Side-chain swaps in a minibinder against a DUF3303 domain-containing protein

The target was a DUF3303 domain-containing protein from Alphaproteobacteria.

Target sequence: MRMMMRFSIPVERGNEAFEDGTLGQVIQTVITETKAEAAYFMLEGGERTGYIFFDLEDVALLPKWNEIMFAALDAAIDVVPALTFDDLKRGLSS

Starting binder sequence: SAKSRDSGLMVVVEFVMKDGKKSFVVRAYDKETGELLTELELDEDQLDDGEEIEKLLKENGFTDDELPEAMLIVQAFAAPFSN

The two are predicted to dock like this:
Amino acid sequence: MRMMMRFSIPVERGNEAFEDGTLGQVIQTVITETKAEAAYFMLEGGERTGYIFFDLEDVALLPKWNEIMFAALDAAIDVVPALTFDDLKRGLSS
Amino acid sequence: SAKSRDSGLMVVVEFVMKDGKKSFVVRAYDKETGELLTELELDEDQLDDGEEIEKLLKENGFTDDELPEAMLIVQAFAAPFSN
């Protein structure tokens, strides 16, 4: 199932994690392990923010990645299904 | 922080897997119009030199006022992927 993970990192924790290399290491780990098809990084509301799109093969993997992001970056996380236009059309057909 | 910008610019770094290689695209948009102002593609071989990245950003139209945010995002999210 295609998923979108959105995360945001508090400014102070983001600064600390950037300085010691943890930010890059954690993001690289998550992108690699999810086999992300795409990711987008920006500032939102003044916080370091990312959107990662991946195929979720096993729902039991989510707690692992969420805990990595929580523990290392104090991140706020949303994980939701991501629909293509075709998925949306199929869902609305009936 | 993004709140302090006066240029009306939004910087986004896109990650994609392209032919088995990691690829990063840095884009700057006008915040009010949504117009794409500049775009720079970096492959993973270009990510290991922050001075070279900064030079490339300048050459592709990022101003001195825009560079801190662009470098922050690239250094945080793209540069760690260098090999």
């Amino acid at each position: 199932m295609r998923m979108m993970m959105r995360f945001s990192i508090p400014v102070e924790r983001g600064n600390e994690a950037f300085e010691d290399g943890t930010l890059g290491q954690v993001i690289q780990t998550v992108i690699t392990e999810t086999k992300a098809e795409a990711a987008y990084f920006m500032l939102e509301g003044g916080e370091r923010t990312g959107y990662i799109f991946f195929d979720l093969e096993d729902v039991a993997l989510l707690p692992k990645w969420n805990e990595i992001m929580f523990a290392a970056l104090d991140a706020a996380i949303d994980v939701v299904p991501a629909l293509t236009f075709d998925d949306l059309k199929r869902g609305l057909s009936s | 922080s993004a709140k302090s910008r006066d240029s009306g610019l939004m910087v986004v770094v896109e990650f994609v897997m392209k032919d088995g290689k990691k690829s990063f695209v840095v884009r700057a948009y006008d915040k009010e119009t949504g117009e794409l102002l500049t775009e720079l593609e970096l492959d993973e071989d270009q990510l290991d030199d922050g001075e070279e990245i900064e030079k490339l950003l300048k050459e592709n139209g990022f101003t001195d006022d825009e560079l801190p945010e662009a470098m922050l995002i690239v250094q945080a999210f793209a540069a760690p992927f260098s090999n």

Binding was never measured, and every structure and outcome described here is a computed prediction.

The first round put leucine in place of binder Phe15 and tryptophan in place of Phe81. Phe15, on the first strand, had rested against target Ile31 and Ala39, sharing a backbone hydrogen bond with the latter, while Phe81, in a loop, had touched target Gln28 and Ile31. Predicted binding was reduced, so the starting sequence remained the working design. The variant could not be placed reliably on the target. Shrinking one neighbour of target Ile31 while enlarging another may have spoiled the fit.

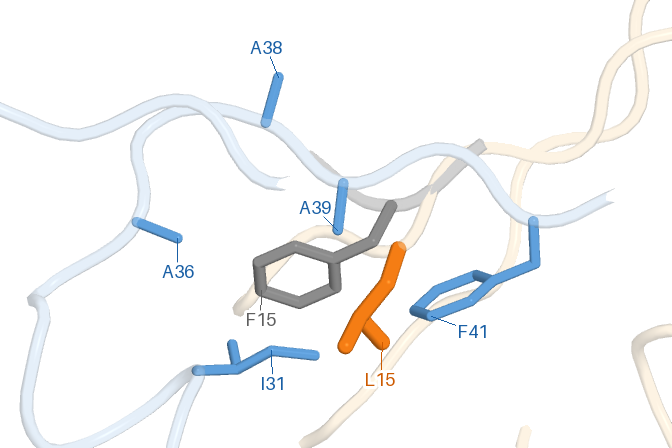
Leucine (orange) in place of binder Phe15 (gray), with target residues including Ile31, Ala39 and Phe41 in blue. These views use one predicted model apiece and draw its polar contacts as dashes; the description keeps to bonds found in a majority of the models.

The second round placed tyrosines at Leu72 and Phe77, in the binder's second helix. Leu72 had only grazed target Arg48, whereas Phe77 had sat among target Phe7, Ile27, Phe41 and Arg48. The pair was predicted to destabilize the complex and was dropped. No dependable arrangement emerged, but a hydroxyl at position 77 might be costly to bury in such largely nonpolar surroundings.

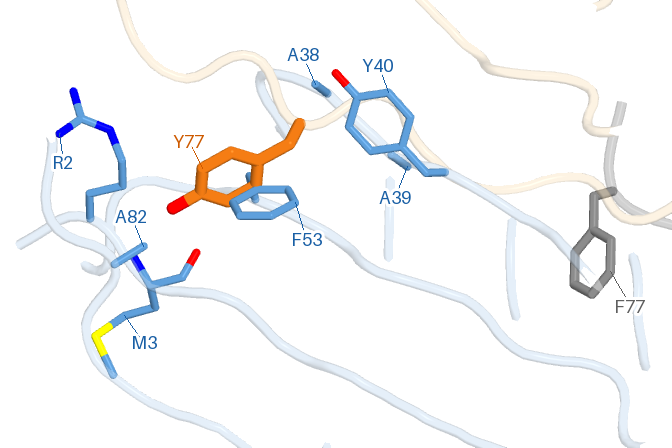
Tyrosine in place of binder Phe77, overlaid on the earlier pose, with target residues including Met3, Tyr40 and Phe53.

Next came phenylalanine in place of binder Ser4 and asparagine in place of Ala76. Ser4, in a loop, had made no lasting contact, and Ala76, in the second helix, had touched target Phe18. These swaps were expected to enhance affinity greatly, and the variant became the working design. Asn76 kept the Phe18 contact, reached target Leu23 and Arg48, and hydrogen-bonded to the arginine, while the backbone of binder Pro80 gained a hydrogen bond to target Gln28. Phe4 found no steady partner, so an amide suited to the arginine's hydrogen-bond donors was the likelier cause, although neither swap was tested alone.

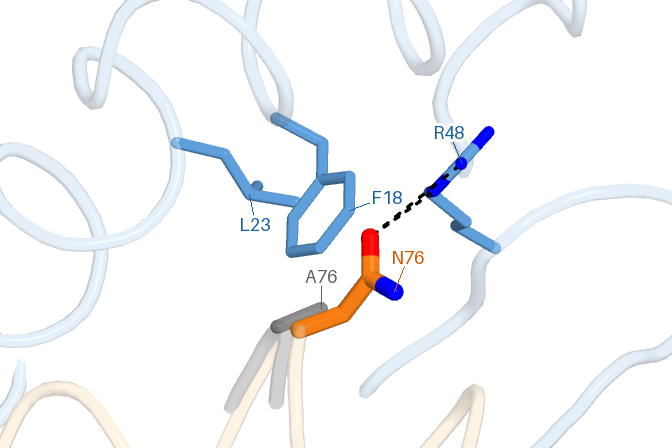
Asparagine in place of binder Ala76, with target Phe18, Leu23 and Arg48.

The fourth round introduced tryptophan in place of binder Val13 and tyrosine in place of Phe77. The backbone of Val13 had hydrogen-bonded to that of target Phe41, a residue Phe77 also touched. Predicted binding fell sharply, and both swaps were discarded. With no credible pose to inspect, the cause remained uncertain. The tyrosine may again have been poorly accommodated, and the bulky indole may have disturbed the pairing of the strands.

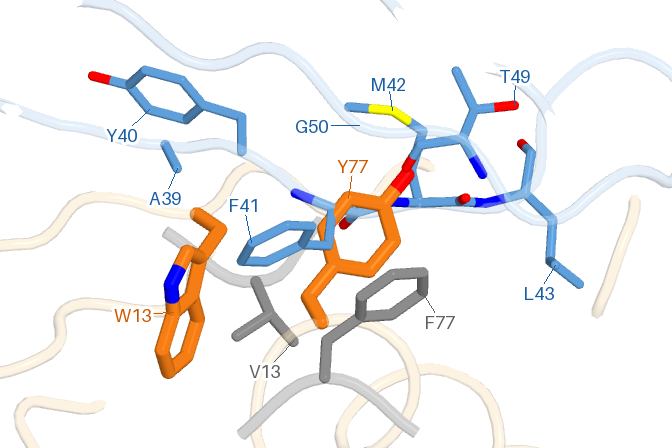
Tryptophan and tyrosine in place of binder Val13 and Phe77, overlaid on the earlier pose, near target Tyr40, Phe41 and Met42.

Alanine in place of binder Val16 was then combined with histidine in place of Phe77. Val16 had brushed target Glu37 and Ala38, while Phe77 had occupied the site around target Phe7, Ile27 and Phe41. The combination was predicted to be very harmful and was not kept. The model settled on no clear binding mode. Since Val16 had touched so little, the more probable culprit was a smaller, polar ring in a hydrophobic site.

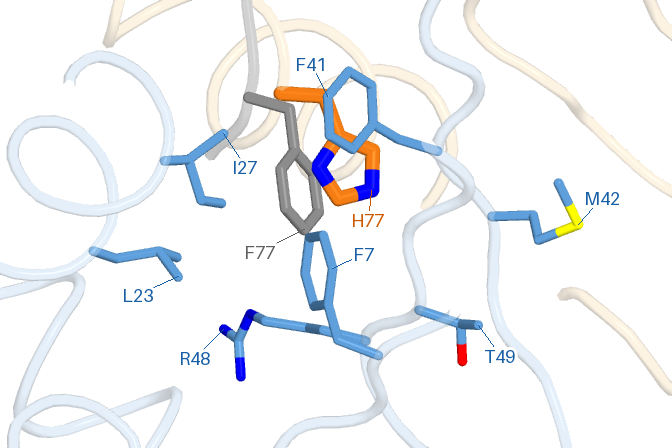
Histidine in place of binder Phe77, with target Phe7, Ile27, Phe41 and Arg48.

The sixth round altered charges on the binder's second helix, with lysine in place of Glu69 and glutamate in place of Leu72. In the working design both had leaned on target Leu43. A large loss of affinity was expected, and the variant was set aside. Its position on the target was unresolved. A carboxylate would probably cover Leu43 less well than leucine had, and the lysine may have been unwelcome in the vicinity of target Arg48.

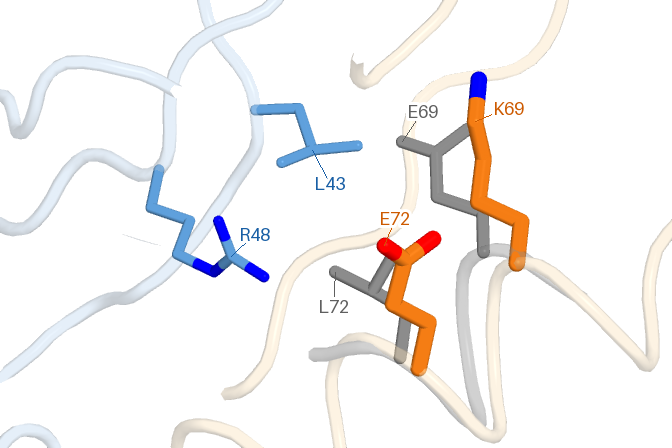
Lysine and glutamate in place of binder Glu69 and Leu72, with target Leu43 and Arg48.

Methionine in place of binder Glu14 followed, together with threonine in place of Phe81. Glu14 had lain against target Tyr40 and hydrogen-bonded to it, and Phe81 had covered target Ile27, Gln28 and Ile31. The swaps were predicted to destabilize the complex severely and went no further. No trustworthy structure resulted, but methionine lacks glutamate's strong hydrogen-bond acceptors and threonine offers far less nonpolar surface than a phenyl ring, so either could have contributed.

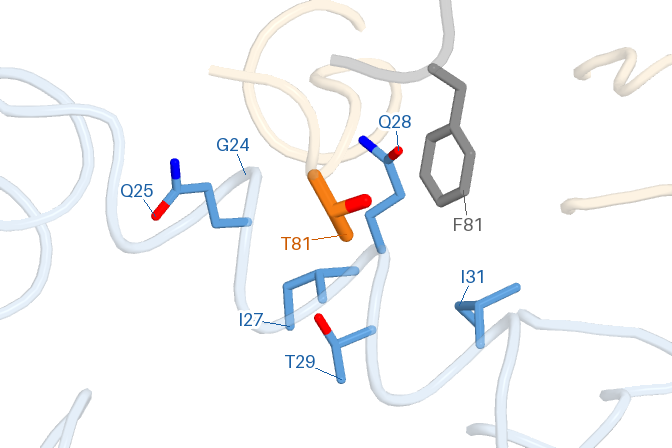
Threonine in place of binder Phe81, overlaid on the earlier pose, with target Ile27, Gln28 and Ile31.

In the eighth round the binder received methionine in place of Leu72, which had touched target Leu43, and tyrosine in place of Phe81, which had touched target Ile27, Gln28 and Ile31. Predicted binding was much reduced, leaving the working design as it was. Met72 still met Leu43, but Tyr81 lay against target Phe18 and Gly24 instead, and binder Pro80 lost its hydrogen bond to Gln28. This suggested that the added hydroxyl drew the ring away from the two isoleucines and unsettled the loop.

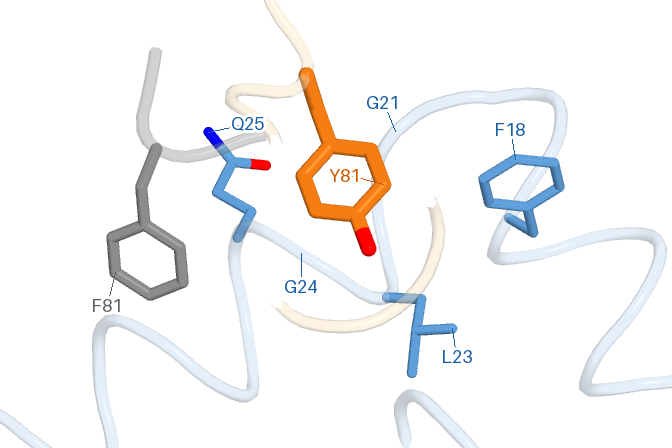
Tyrosine in place of binder Phe81, with the earlier binder overlaid on the new pose, near target Phe18 and Gly24.

The ninth round brought serine in place of binder Val12 and asparagine in place of Phe81. Val12 had nestled against target Tyr40 and Met42, and Phe81 against the target helix bearing Ile27 and Ile31. The pair was expected to reduce affinity substantially and was rejected. The binder could not be positioned with confidence, plausibly because two separate hydrophobic contacts had been handed to smaller polar groups.

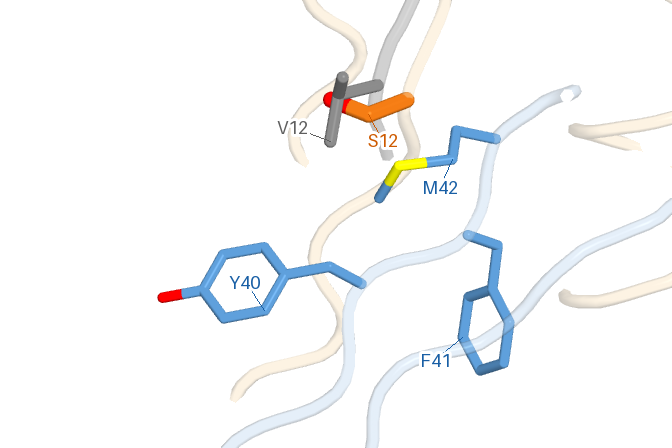
Serine in place of binder Val12, with target Tyr40, Phe41 and Met42.

Histidine in place of binder Asn76 was next paired with leucine in place of Pro80. Asn76 had hydrogen-bonded to target Arg48, while Pro80 had sat on target Gly24 and bonded through its backbone to Gln28. The change was predicted to be highly harmful and was abandoned. Although no reliable contacts could be read, histidine may have failed to reproduce the amide's geometry, and removing the rigid proline may have loosened the loop.

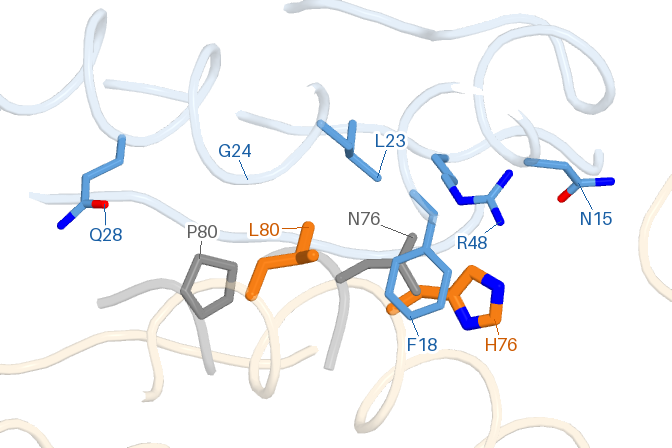
Histidine and leucine in place of binder Asn76 and Pro80, with target Phe18, Gly24, Gln28 and Arg48.

The eleventh round tried valine in place of binder Asn76 and asparagine in place of Phe81. The former had contacted target Phe18, Leu23 and Arg48, the latter target Ile27, Gln28 and Ile31. Predicted binding dropped steeply, and neither swap was retained. The model offered no convincing complex. Both substitutions probably mismatched their sites, since valine's side chain cannot hydrogen-bond to arginine and asparagine is a poor partner for isoleucines.

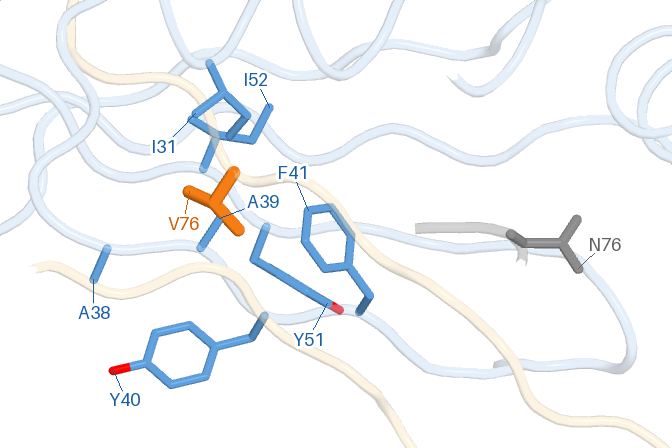
Valine in place of binder Asn76, overlaid on the earlier pose, with target residues including Ile31, Tyr40 and Phe41.

The binder's first strand then took phenylalanine in place of Val11 and threonine in place of Val13. Val11 had made only glancing contact with target Phe41, Met42 and Leu43, and Val13 had paired with the backbone of Phe41. The complex was predicted to be strongly destabilized, so both valines stayed. No well-defined pose was found. Threonine could in principle make the same backbone bond, so its polarity or the bulk at position 11 may have upset the strand's packing.

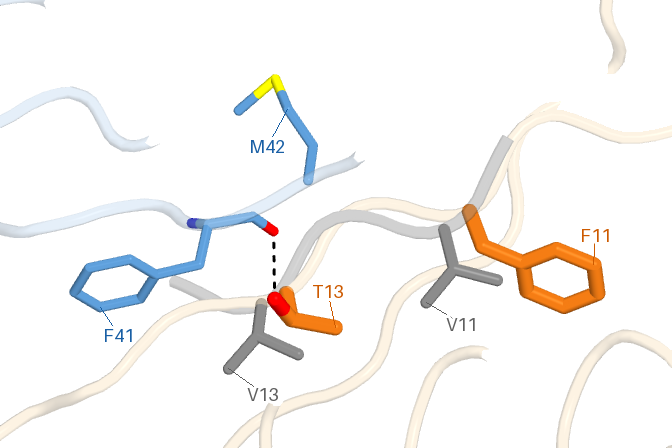
Phenylalanine and threonine in place of binder Val11 and Val13, with target Phe41 and Met42.

Further along that strand, the thirteenth round put methionine in place of Phe15 and isoleucine in place of Met17. Phe15 had touched target Ile31 and Ala39, whereas Met17 had lacked a consistent partner. Predicted binding was improved, and both swaps entered the working design. Met15 preserved the old contacts, including the backbone hydrogen bond to Ala39, and added target Ala38, while Ile17 just reached target Ala36. A flexible, unbranched hydrophobic chain may have followed this surface more closely than a ring, though the benefit could not be assigned to one swap.

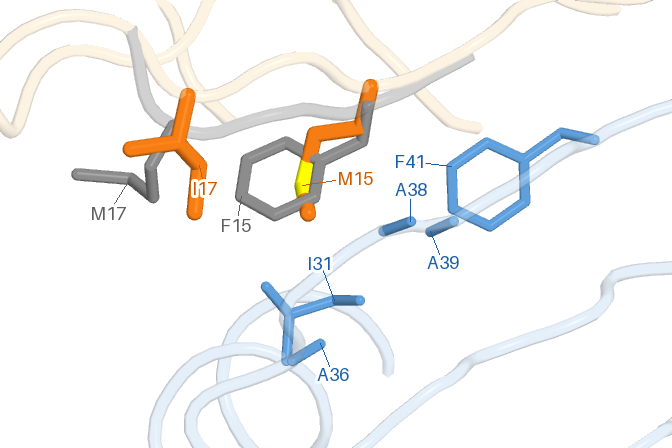
Methionine and isoleucine in place of binder Phe15 and Met17, with target Ile31, Ala36, Ala38 and Ala39.

The fourteenth round set tryptophan in place of binder Asn76 and threonine in place of Pro80, residues that had hydrogen-bonded to target Arg48 and Gln28, respectively. Affinity was expected to fall considerably, and the variant was discarded. The binder shifted, with Trp76 against target Leu23, Ile27, Phe41, Arg48 and Thr49, and Thr80 against target Gly24, Ile27 and Gln28, but both hydrogen bonds disappeared. Binder Ile17 gained a backbone bond to target Glu37 and binder Ala79 met target Phe18, whereas binder Met15, Gln75 and Phe77 lost their packing against target Ala39, Phe18 and Phe7, respectively. The indole seemed to have won its contacts by displacing better-fitted neighbours.

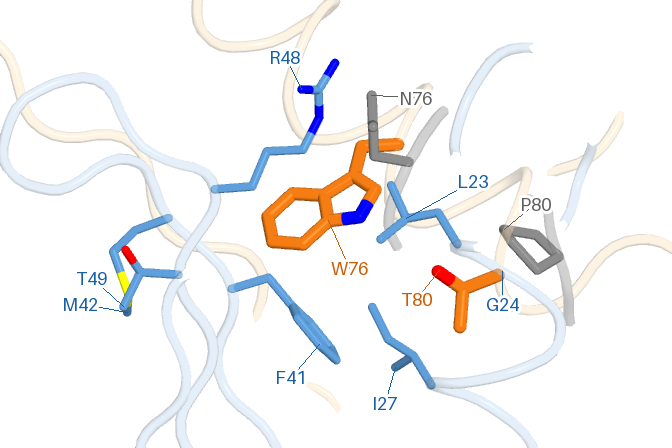
Tryptophan and threonine in place of binder Asn76 and Pro80, with target Leu23, Gly24, Ile27, Phe41 and Arg48.

Tyrosine in place of binder Ile73 came next, with glycine in place of Asn76. Ile73 had lain across target Phe41, Met42 and Leu43, and Asn76 had engaged target Phe18, Leu23 and Arg48. Together the swaps were predicted to do great harm and were not carried forward. The binding mode was left uncertain. Glycine removes the amide and tends to weaken helices, and tyrosine may have been too large to fit against the target strand.

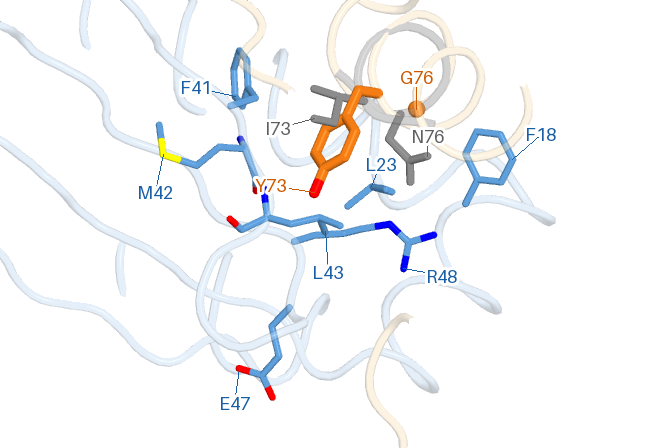
Tyrosine and glycine in place of binder Ile73 and Asn76, with target Phe18, Phe41, Leu43 and Arg48.

The sixteenth round placed alanine at binder Glu66 and leucine at Ile73, both in the second helix. Glu66 had made no persistent contact, while Ile73 had spanned target Phe41 to Leu43. The pair was predicted to stabilize the complex and was adopted into the working design. Ala66 likewise had no regular partner, and Leu73 touched Met42 and Leu43 but no longer Phe41. The contacts did not explain the gain, although alanine and leucine both favor helices and may have steadied this one.

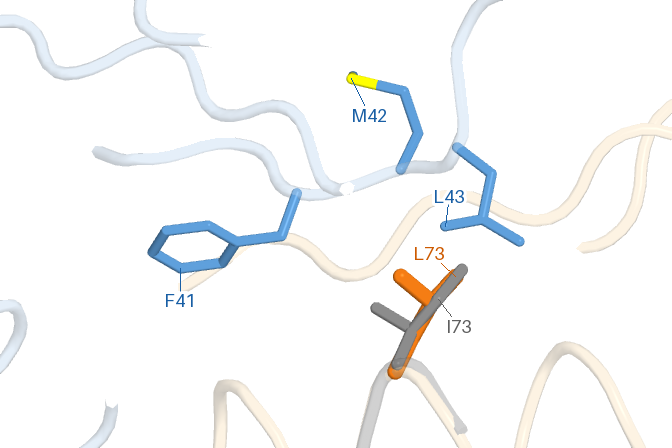
Leucine in place of binder Ile73, with target Phe41, Met42 and Leu43.

Tyrosine in place of binder Val12 was then tried with leucine in place of Phe77. Val12 had contacted target Tyr40 and Met42, and Phe77 target Phe7, Ile27, Phe41 and Arg48. Predicted binding was greatly reduced, and the working design stood. Tyr12 retained only Met42 and Leu77 only Phe41, while binder Met10 lost its contact with Met42. Leucine appeared too small to span the phenylalanine's site, and the tyrosine may have crowded its strand neighbour.

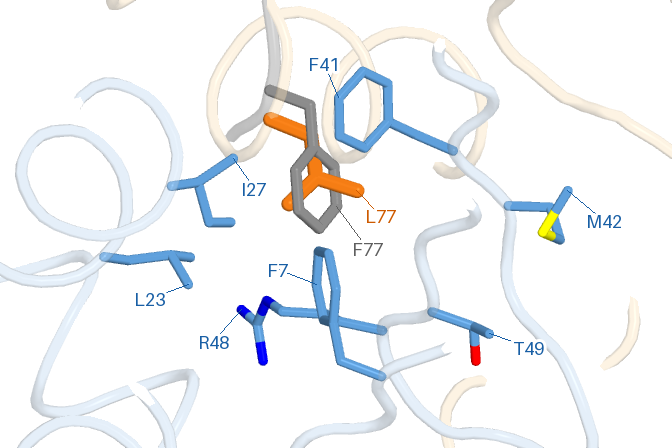
Leucine in place of binder Phe77, with target Phe7, Ile27, Phe41 and Arg48.

The eighteenth round put glutamine in place of binder Glu14 and isoleucine in place of Asn76, the hydrogen-bond partners of target Tyr40 and Arg48, respectively. The swaps were expected to reduce affinity sharply and were not kept. Gln14 preserved both packing and bonding with Tyr40. Ile76 still touched target Phe18, Leu23 and Arg48 but made no hydrogen bond. Binder Val13 gained contact with target Phe41, while binder Phe77 parted from target Arg48 and binder Phe81 from target Ile27. The pattern pointed mainly to position 76, where packing alone seemed insufficient.

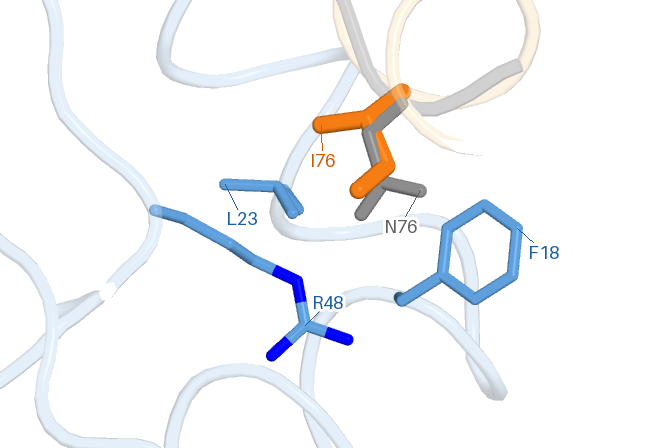
Isoleucine in place of binder Asn76, with target Phe18, Leu23 and Arg48.

The best design overall came from the sixteenth round and carried Phe4, Met15, Ile17, Ala66, Leu73 and Asn76. Its interface was modelled with confidence, and its predicted binding was far better than that of the starting binder.

Final binder sequence: SAKFRDSGLMVVVEMVIKDGKKSFVVRAYDKETGELLTELELDEDQLDDGEEIEKLLKENGFTDDALPEAMLLVQNFAAPFSN

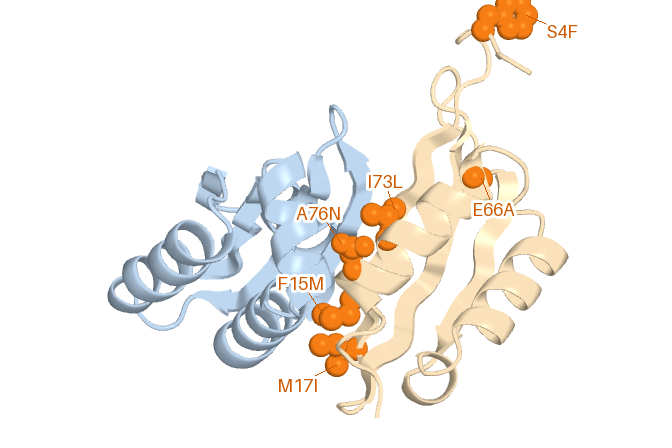
The whole final complex, with the target in pale blue, the binder in pale orange and side chains that differ from the start as orange spheres.

The predictions favored a binder strand paired through positions 13 and 15 with the backbone of target Phe41 and Ala39. Along it, nonpolar Met10 and compact Val12 covered target Met42, a hydrogen-bonding side chain at 14 met target Tyr40, and a flexible methionine at 15 lay against target Ile31. In the binder's second helix, they favored Glu69 and an aliphatic residue at 73 beside target Leu43, Gln75 against target Phe18, asparagine at 76 bonded to target Arg48, and phenylalanine at 77 among target Phe7, Ile27 and Phe41. Binder Pro80 and Phe81 completed the interface along the target helix from Gly24 to Ile31.

Because every swap came with a partner, preferences at single positions remained inferences. With that caution, the predictions argued against giving up the amide at binder position 76, replacing either Phe77 or Phe81 even with tyrosine, removing Pro80, changing the charges at 69 and 72, or placing bulky or polar side chains at 11 to 13.